Nanobody variants against a DUF2283 domain-containing protein

The site on this DUF2283 domain-containing protein from Bacillota posed a problem of mixed chemistry. Its strands and loops carried leucines, isoleucines and valines, which favor burial, alongside glutamates, which are costly to remove from water without a polar partner.

Target sequence: MKFRYDPDADALYIRFNESSICETEEISQGVLLDIDEEGKLVGLEILNASKKLGKPPLTVEVELSKAATI

Starting nanobody (VHH): EVQLVESGGGVVQPGRSLRLSCAASGFTISDYYMHWVRQAPGKGLEWIGNILVFGSTYYNPSLKSLVTISRDDSTNTLYLQMNSLRAEDTAIYYCARLVVIVSPGGILIYFDSWGKGTLVTVSS

Co-folded model of the target and the binder:
């Protein structure tokens, strides 16, 4: 899992794996999901990240309770 | 209250087709990534596929030729069409909702709602 914050754009990028991105879909305003050709999450993009997330420390929790391979 | 109810399971002969339904209540199904997952007896969960908010579908490569996911927004219902069923397709089939929560201090990604499942038995 890799994180990159762009302070000029106020954008946080989270990359879960190195798969190629097939599709990007905005699931709510300023929250984008990157999906590979198998439908798996590759990344998450958060715009206006400081407003949405506040200041560090930041916690990221991924829990796929019944589908461990997604 | 968020609720998912699967139906359409039963006993079918090998080589037949079956369509499963997942009726959603308490939320609009087209606002979320919806998934189908199955569990064969004595096995772990196997992801079947999903449908995205704008309608794109993605499938487990091992199942891609046998299944189709669709959604009827007017009835708030998710579907799984299964073709050419085999004995190894015997499983409990679940639908699930993925959520991404972005809030001060954190990000949470998880399946927050599951149905109780519908049993499909492929047997002669």

All structures were predicted, and every binding outcome was computed from them rather than measured. Residues are numbered sequentially along each chain, not by an antibody scheme. Each candidate was made from and compared with the reference, meaning the best design up to that point.

1. With Ile109Leu in CDR3, the binder's engagement with the target was predicted to be impaired. Neither the start nor this candidate could be placed reliably on the target, so no contacts explained the cost of moving a methyl branch. Ile109 stayed.

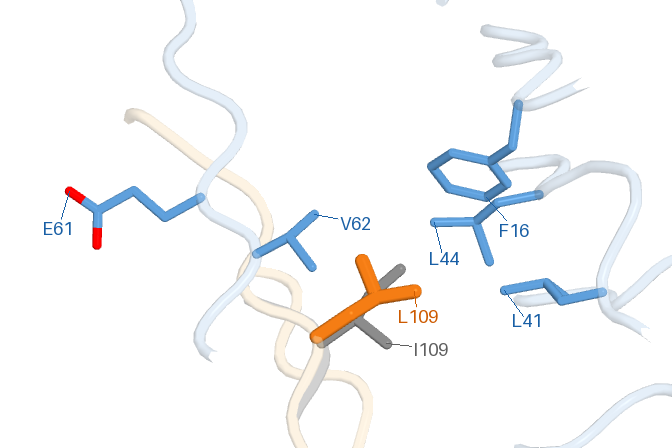
Ile109Leu, with the old side chain gray, the new one orange, and target Phe16, Leu41, Leu44, Glu61 and Val62 blue. Throughout, dashed lines are the polar contacts of just the one model drawn; some don't hold up in repeat predictions, and the text doesn't count them.

2. In the prediction, Ser56Tyr in CDR2 seemed to hurt binding. A small hydroxyl side chain became a bulky phenol, but the binding geometry was uncertain both before and after, leaving the cause open. The start remained the reference.

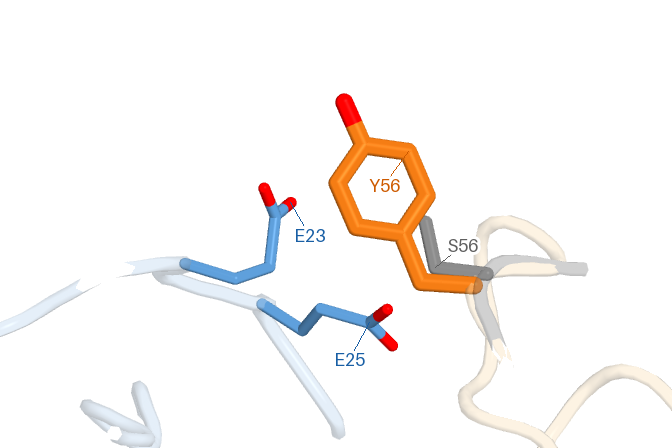
Ser56Tyr with target Glu23 and Glu25.

3. In this binder, Ile109Leu + Phe111Trp, both in CDR3, reduced predicted binding. Again there was no dependable complex to inspect. Since Ile109Leu had been unfavorable alone, the larger ring at position 111 could not be assigned the blame. Neither replacement was kept.

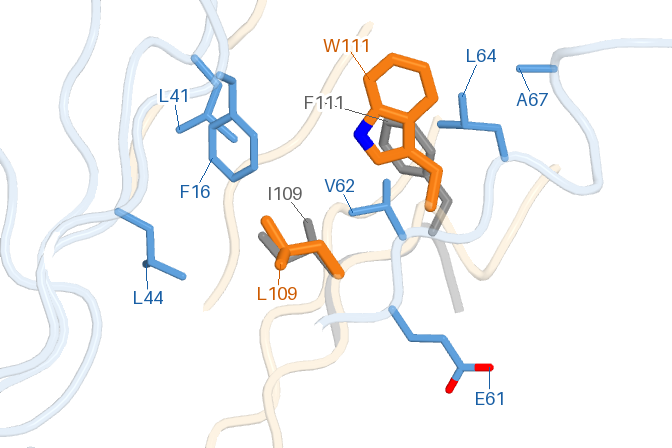
Ile109Leu + Phe111Trp with target residues including Phe16, Leu41, Leu64 and Ala67.

4. When Val53Leu in CDR2 was modeled, the complex with the target was stabilized. The binder now had a credible placement, in which its Leu53 lay against target Ile27 and made a backbone hydrogen bond to target Glu25. Leucine reaches one carbon farther than valine, which may have let it meet the hydrophobic side chain while the backbone engaged the target's strand. This candidate became the reference.

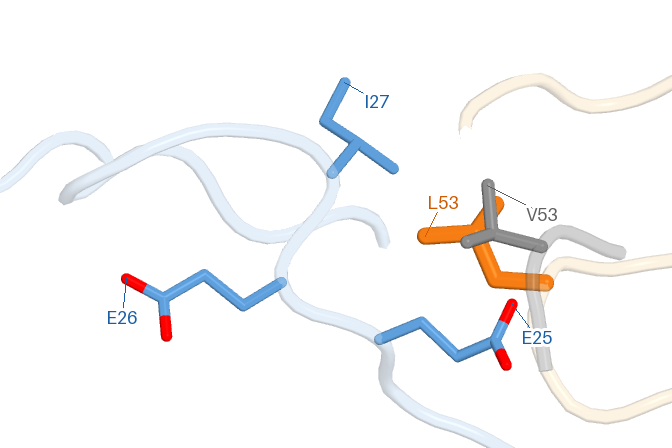
Val53Leu with target Glu25, Glu26 and Ile27.

5. Predicted affinity for the target after Ser56Asn in CDR2 was greatly reduced. Binder Ser56 had hydrogen-bonded to target Glu23, and with asparagine the complex became uncertain. An amide can also donate hydrogen bonds, so this result and the earlier tyrosine suggested that serine's short reach mattered. Ser56 was retained.

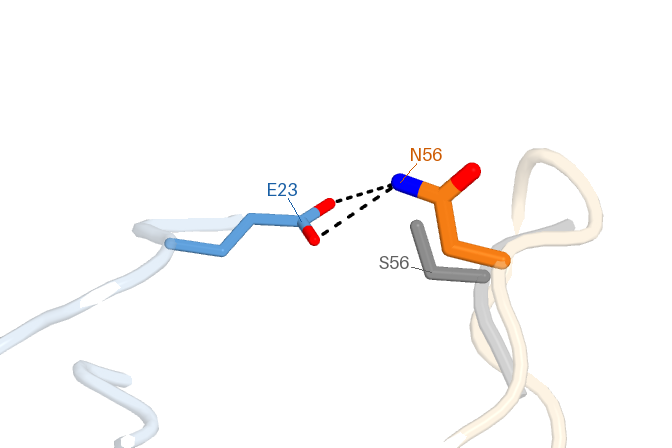
Ser56Asn with target Glu23.

6. With Leu52Lys in CDR2, engagement was expected to be severely impaired. Binder Leu52 had rested against target Glu25, whereas the lysine candidate had no reliable placement. A positive charge near a glutamate can look attractive, but this position probably depended more on leucine's compact nonpolar shape. The reference stood.

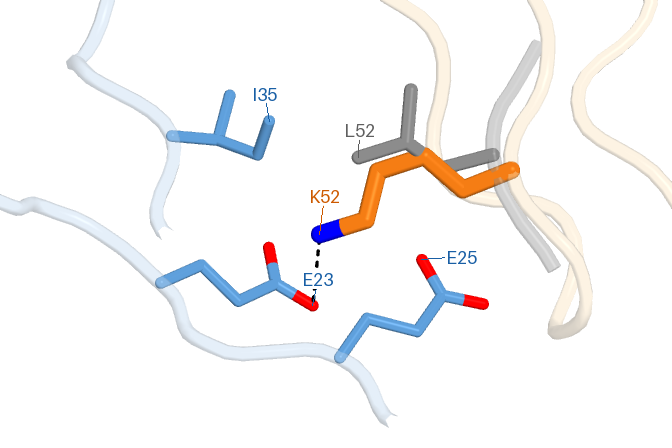
Leu52Lys with target Glu23, Glu25 and Ile35.

7. As modeled, Val100Ala + Phe111Leu in CDR3 seemed to hurt binding badly. Binder Val100 had covered target Ile27 and Leu33, while binder Phe111 had only grazed target Glu63. With both side chains smaller, no trustworthy complex emerged. Lost hydrophobic cover was a plausible cause, although the two effects could not be separated. Both replacements were dropped.

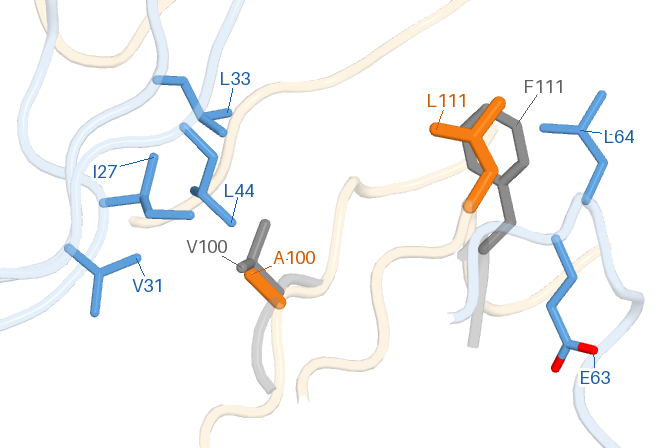
Val100Ala + Phe111Leu with target residues including Ile27, Leu33, Glu63 and Leu64.

8. In this binder, Ser56Ala + Ile107Thr, in CDR2 and CDR3 respectively, sharply reduced computed binding and left the placement unresolved. Binder Ile107 had nestled among target Leu44, Ile46, Leu53 and Val60, with main-chain hydrogen bonds to target Thr59 and Glu61. Threonine would bring a hydroxyl into that oily cluster, while alanine could not keep the serine's bond to target Glu23. Either could have accounted for the loss, and neither was kept.

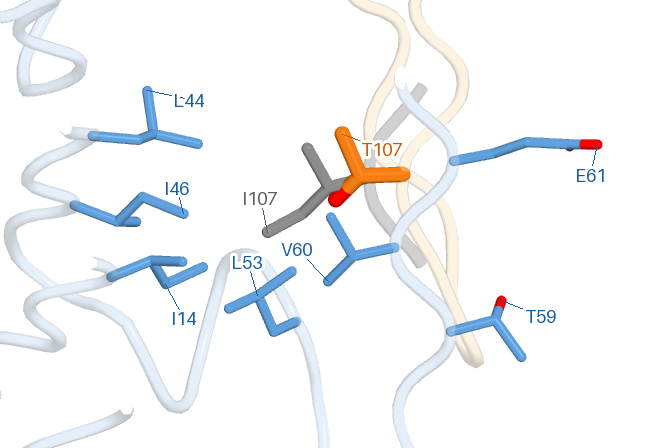
Ile107Thr, overlaid on the reference's pose, with target residues including Leu44, Ile46, Leu53 and Val60.

9. When Leu98Phe in CDR3 was modeled, the complex was stabilized. Leucine had contacted only target Leu64, whereas phenylalanine reached target Leu33 as well. The broader ring apparently bridged a helix and a strand through their nonpolar side chains. Binder Leu53 also gained packing against target Glu25. The new reference carried Val53Leu + Leu98Phe.

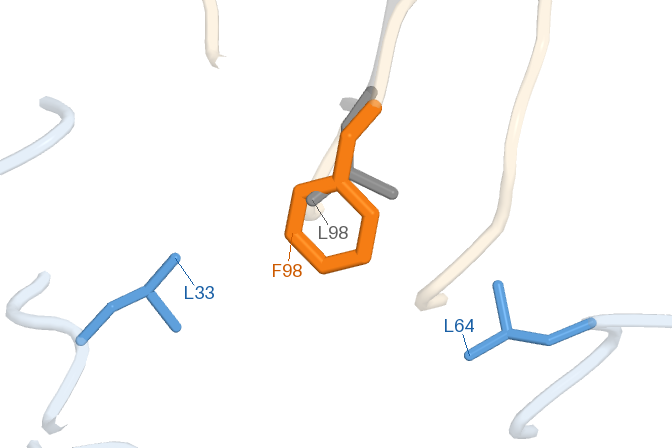
Leu98Phe with target Leu33 and Leu64.

10. Computed affinity after Val102Ser in CDR3 fell steeply. Binder Val102 had sat against target Val31, Ile46, Lys52 and Leu53, and the serine candidate could not be positioned with confidence. A smaller, polar side chain probably left this largely hydrocarbon pocket underfilled. Val102 stayed.

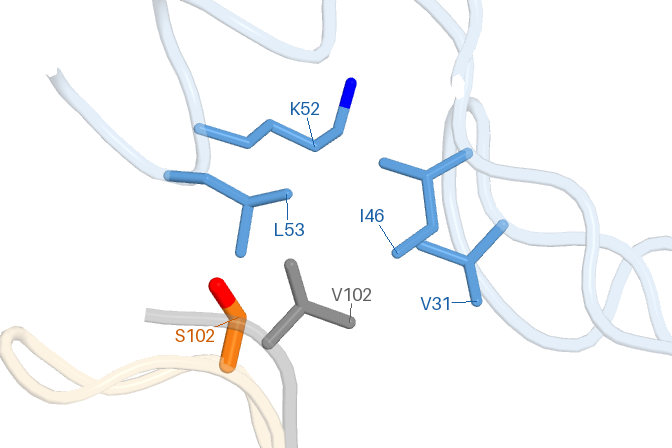
Val102Ser, overlaid on the reference's pose, with target Val31, Ile46, Lys52 and Leu53.

11. With Gly105Arg + Leu108His in CDR3, engagement was predicted to be enhanced. Binder Gly105 had made main-chain hydrogen bonds with target Leu53 and Thr59, and binder Leu108 had leaned on target Glu61. Afterward, the arginine merely brushed target Thr59, and the histidine lightly touched target Glu61 and Glu63. These sparser contacts did not explain the gain, although a more positive, more polar loop may have suited the acidic target. Both replacements entered the reference, their separate contributions unknown.

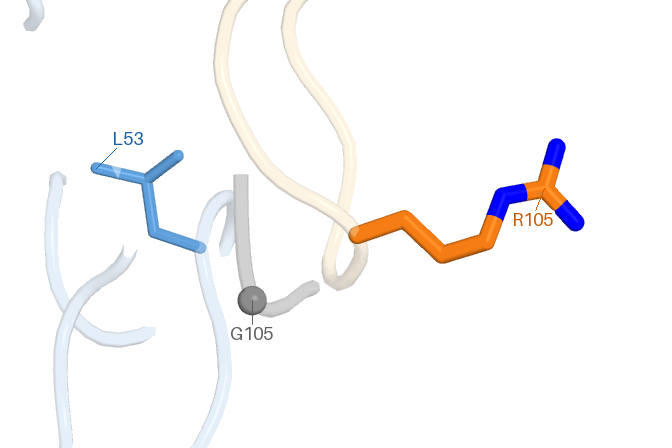
Gly105Arg with target Leu53.

12. In the prediction, Leu53Tyr + Phe111Leu, in CDR2 and CDR3, seemed to hurt binding severely. Binder Leu53 had packed against target Glu25 and Ile27, with a backbone bond to the former, and binder Phe111 by now lay on target Ala67. The candidate gave no dependable arrangement. Tyrosine may have been too bulky, or the lost phenyl ring may have been responsible. The pair was discarded.

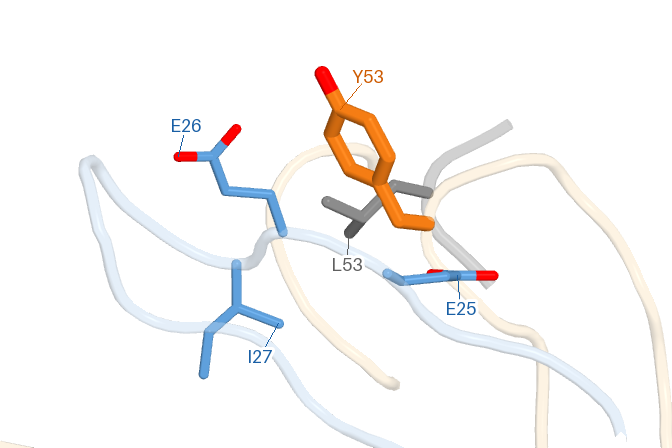
Leu53Tyr with target Glu25, Glu26 and Ile27.

13. In this binder, Tyr33Met + Phe54Asp, in CDR1 and CDR2, greatly reduced predicted binding. Binder Tyr33 had hydrogen-bonded to target Glu25 and spread across it and target Ile27, Leu33 and Ile35; methionine kept only the Leu33 contact. Aspartate preserved the backbone bond from position 54 to target Glu25 but put a negative charge near both that residue and target Glu23.

Elsewhere, binder Val100 lost target Leu33 and binder Ile109 lost target Leu41, while binder Trp47 and Leu52 picked up target Gly39 and Glu23, respectively. Lost packing and charge repulsion were both plausible causes. The reference was unchanged.

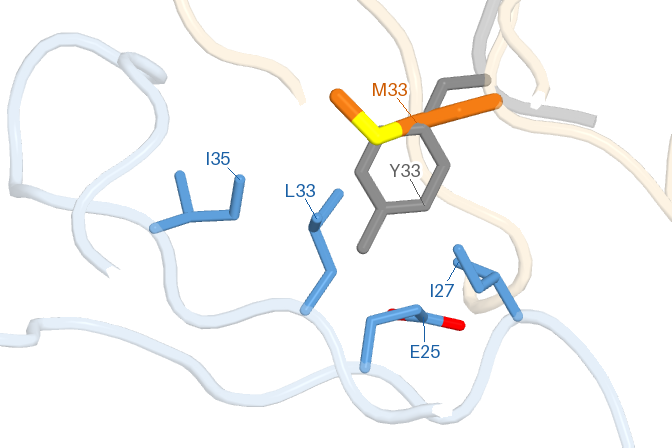
Tyr33Met with target Glu25, Ile27, Leu33 and Ile35.

14. When Phe111Ile in CDR3 was modeled, the complex was strongly destabilized. The ring had rested on target Ala67, and without it the binder's placement was unreliable. So modest a contact hardly explained so large a loss; the ring may also have supported the shape of CDR3. That reading fitted both candidates with leucine here. Phe111 was kept.

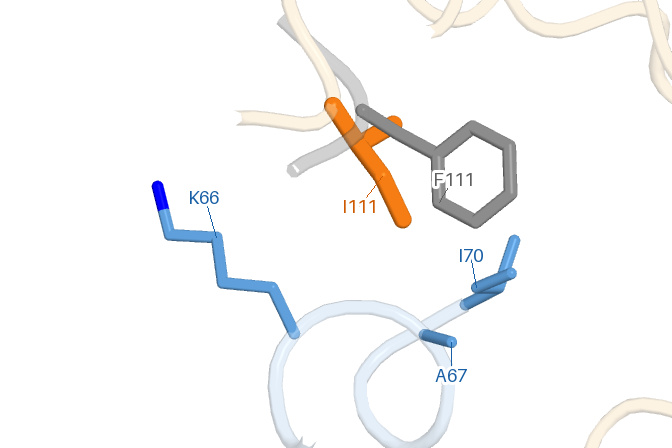
Phe111Ile, overlaid on the reference's pose, with target Lys66, Ala67 and Ile70.

15. Predicted affinity after Leu52His in CDR2 was much reduced. Histidine contacted target Ile35 instead of target Glu25. Although binder Phe54 gained packing on that glutamate, binder Leu53 lost its backbone bond to it, binder Ser56 lost its bond to target Glu23, and binder Tyr33 lost target Ile35. The polar ring appeared to disturb the fit of its neighbors, so Leu52 stayed.

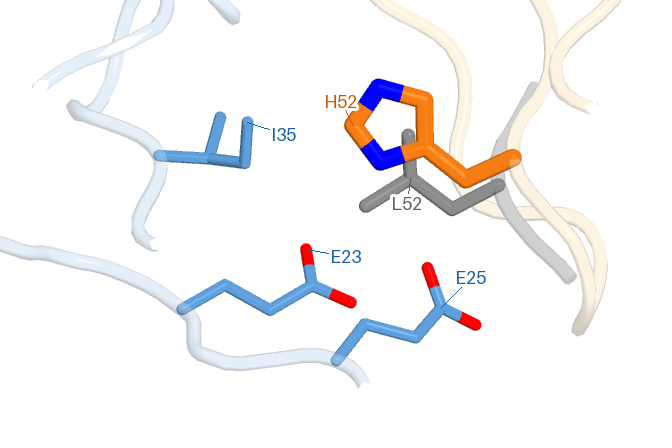
Leu52His with target Glu23, Glu25 and Ile35.

16. With Tyr33Arg in CDR1, engagement was expected to be impaired. Arginine formed a salt bridge with target Glu25 and still lay against it and target Leu33, but gave up tyrosine's contacts with target Ile27 and Ile35. Binder Ser56 also lost its bond to target Glu23, while binder Trp47 gained target Ile70. The charge pair apparently did not make up for the ring's broad coverage. Tyr33 was retained.

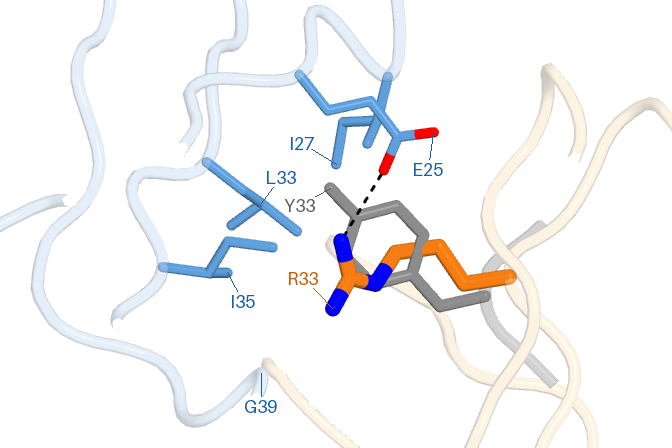
Tyr33Arg with target Glu25, Ile27, Leu33, Ile35 and Gly39.

17. As modeled, Leu52Tyr + Arg105Tyr, in CDR2 and CDR3, seemed to hurt binding greatly. Binder Leu52 had packed against target Glu25 and binder Arg105 had skimmed target Thr59; the candidate had no convincing placement. The other results at position 52 made that replacement a suspect, but removing the arginine could also have contributed. Neither was carried forward.

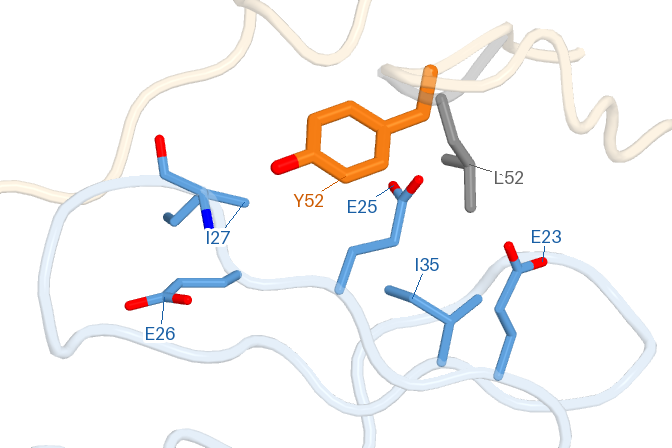
Leu52Tyr, overlaid on the reference's pose, with target residues including Glu23, Glu25, Ile27 and Ile35.

The best design overall was candidate 11, carrying Val53Leu + Leu98Phe + Gly105Arg + Leu108His. Its predicted binding was far better than that of the start, and its interface was modeled with moderate confidence.

Final sequence: EVQLVESGGGVVQPGRSLRLSCAASGFTISDYYMHWVRQAPGKGLEWIGNILLFGSTYYNPSLKSLVTISRDDSTNTLYLQMNSLRAEDTAIYYCARFVVIVSPRGIHIYFDSWGKGTLVTVSS

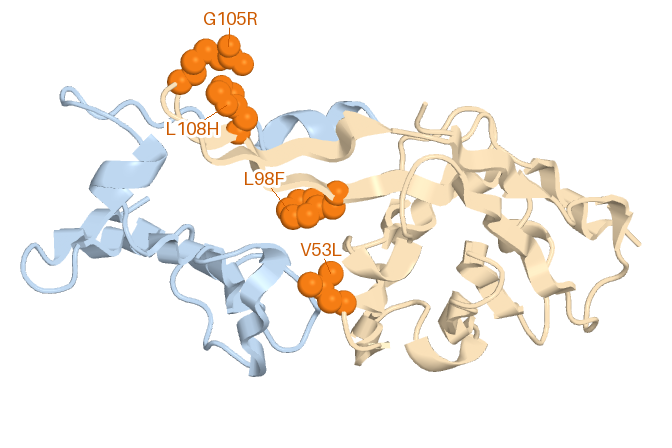
The final complex, with the target pale blue, the binder pale orange and the side chains that differ from the start as orange spheres.

The predictions favored a binder whose CDR3 covered the target's hydrophobic surface with nonpolar side chains. Binder Val100 lay on target Ile27, Leu33 and Leu44, binder Val102 and Ile107 shared target Ile46 and Leu53, and binder Ile109 met target Phe16, Leu41 and Leu64. Phenylalanine was preferred at binder positions 111 and 98, although the latter was not among the final model's main contacts. Binder Arg105 and His108 were favored as a pair, despite little direct contact.

At the target's acidic strand, the predictions favored neutral hydrogen-bond donors and close fit. Binder Tyr33 supplied both a ring and a bond to target Glu25, leucines at binder positions 52 and 53 supplied packing, and the backbone at 53 and 54 bonded to the same glutamate. Binder Ser56 and the untested Tyr58 bonded to target Glu23. The models disfavored smaller or polar side chains at the hydrophobic CDR3 contacts, larger ones at binder position 56, and trading the packing at binder positions 33 or 52 for positive charge. An acid at binder position 54 also looked unfavorable, though it was tried only in combination.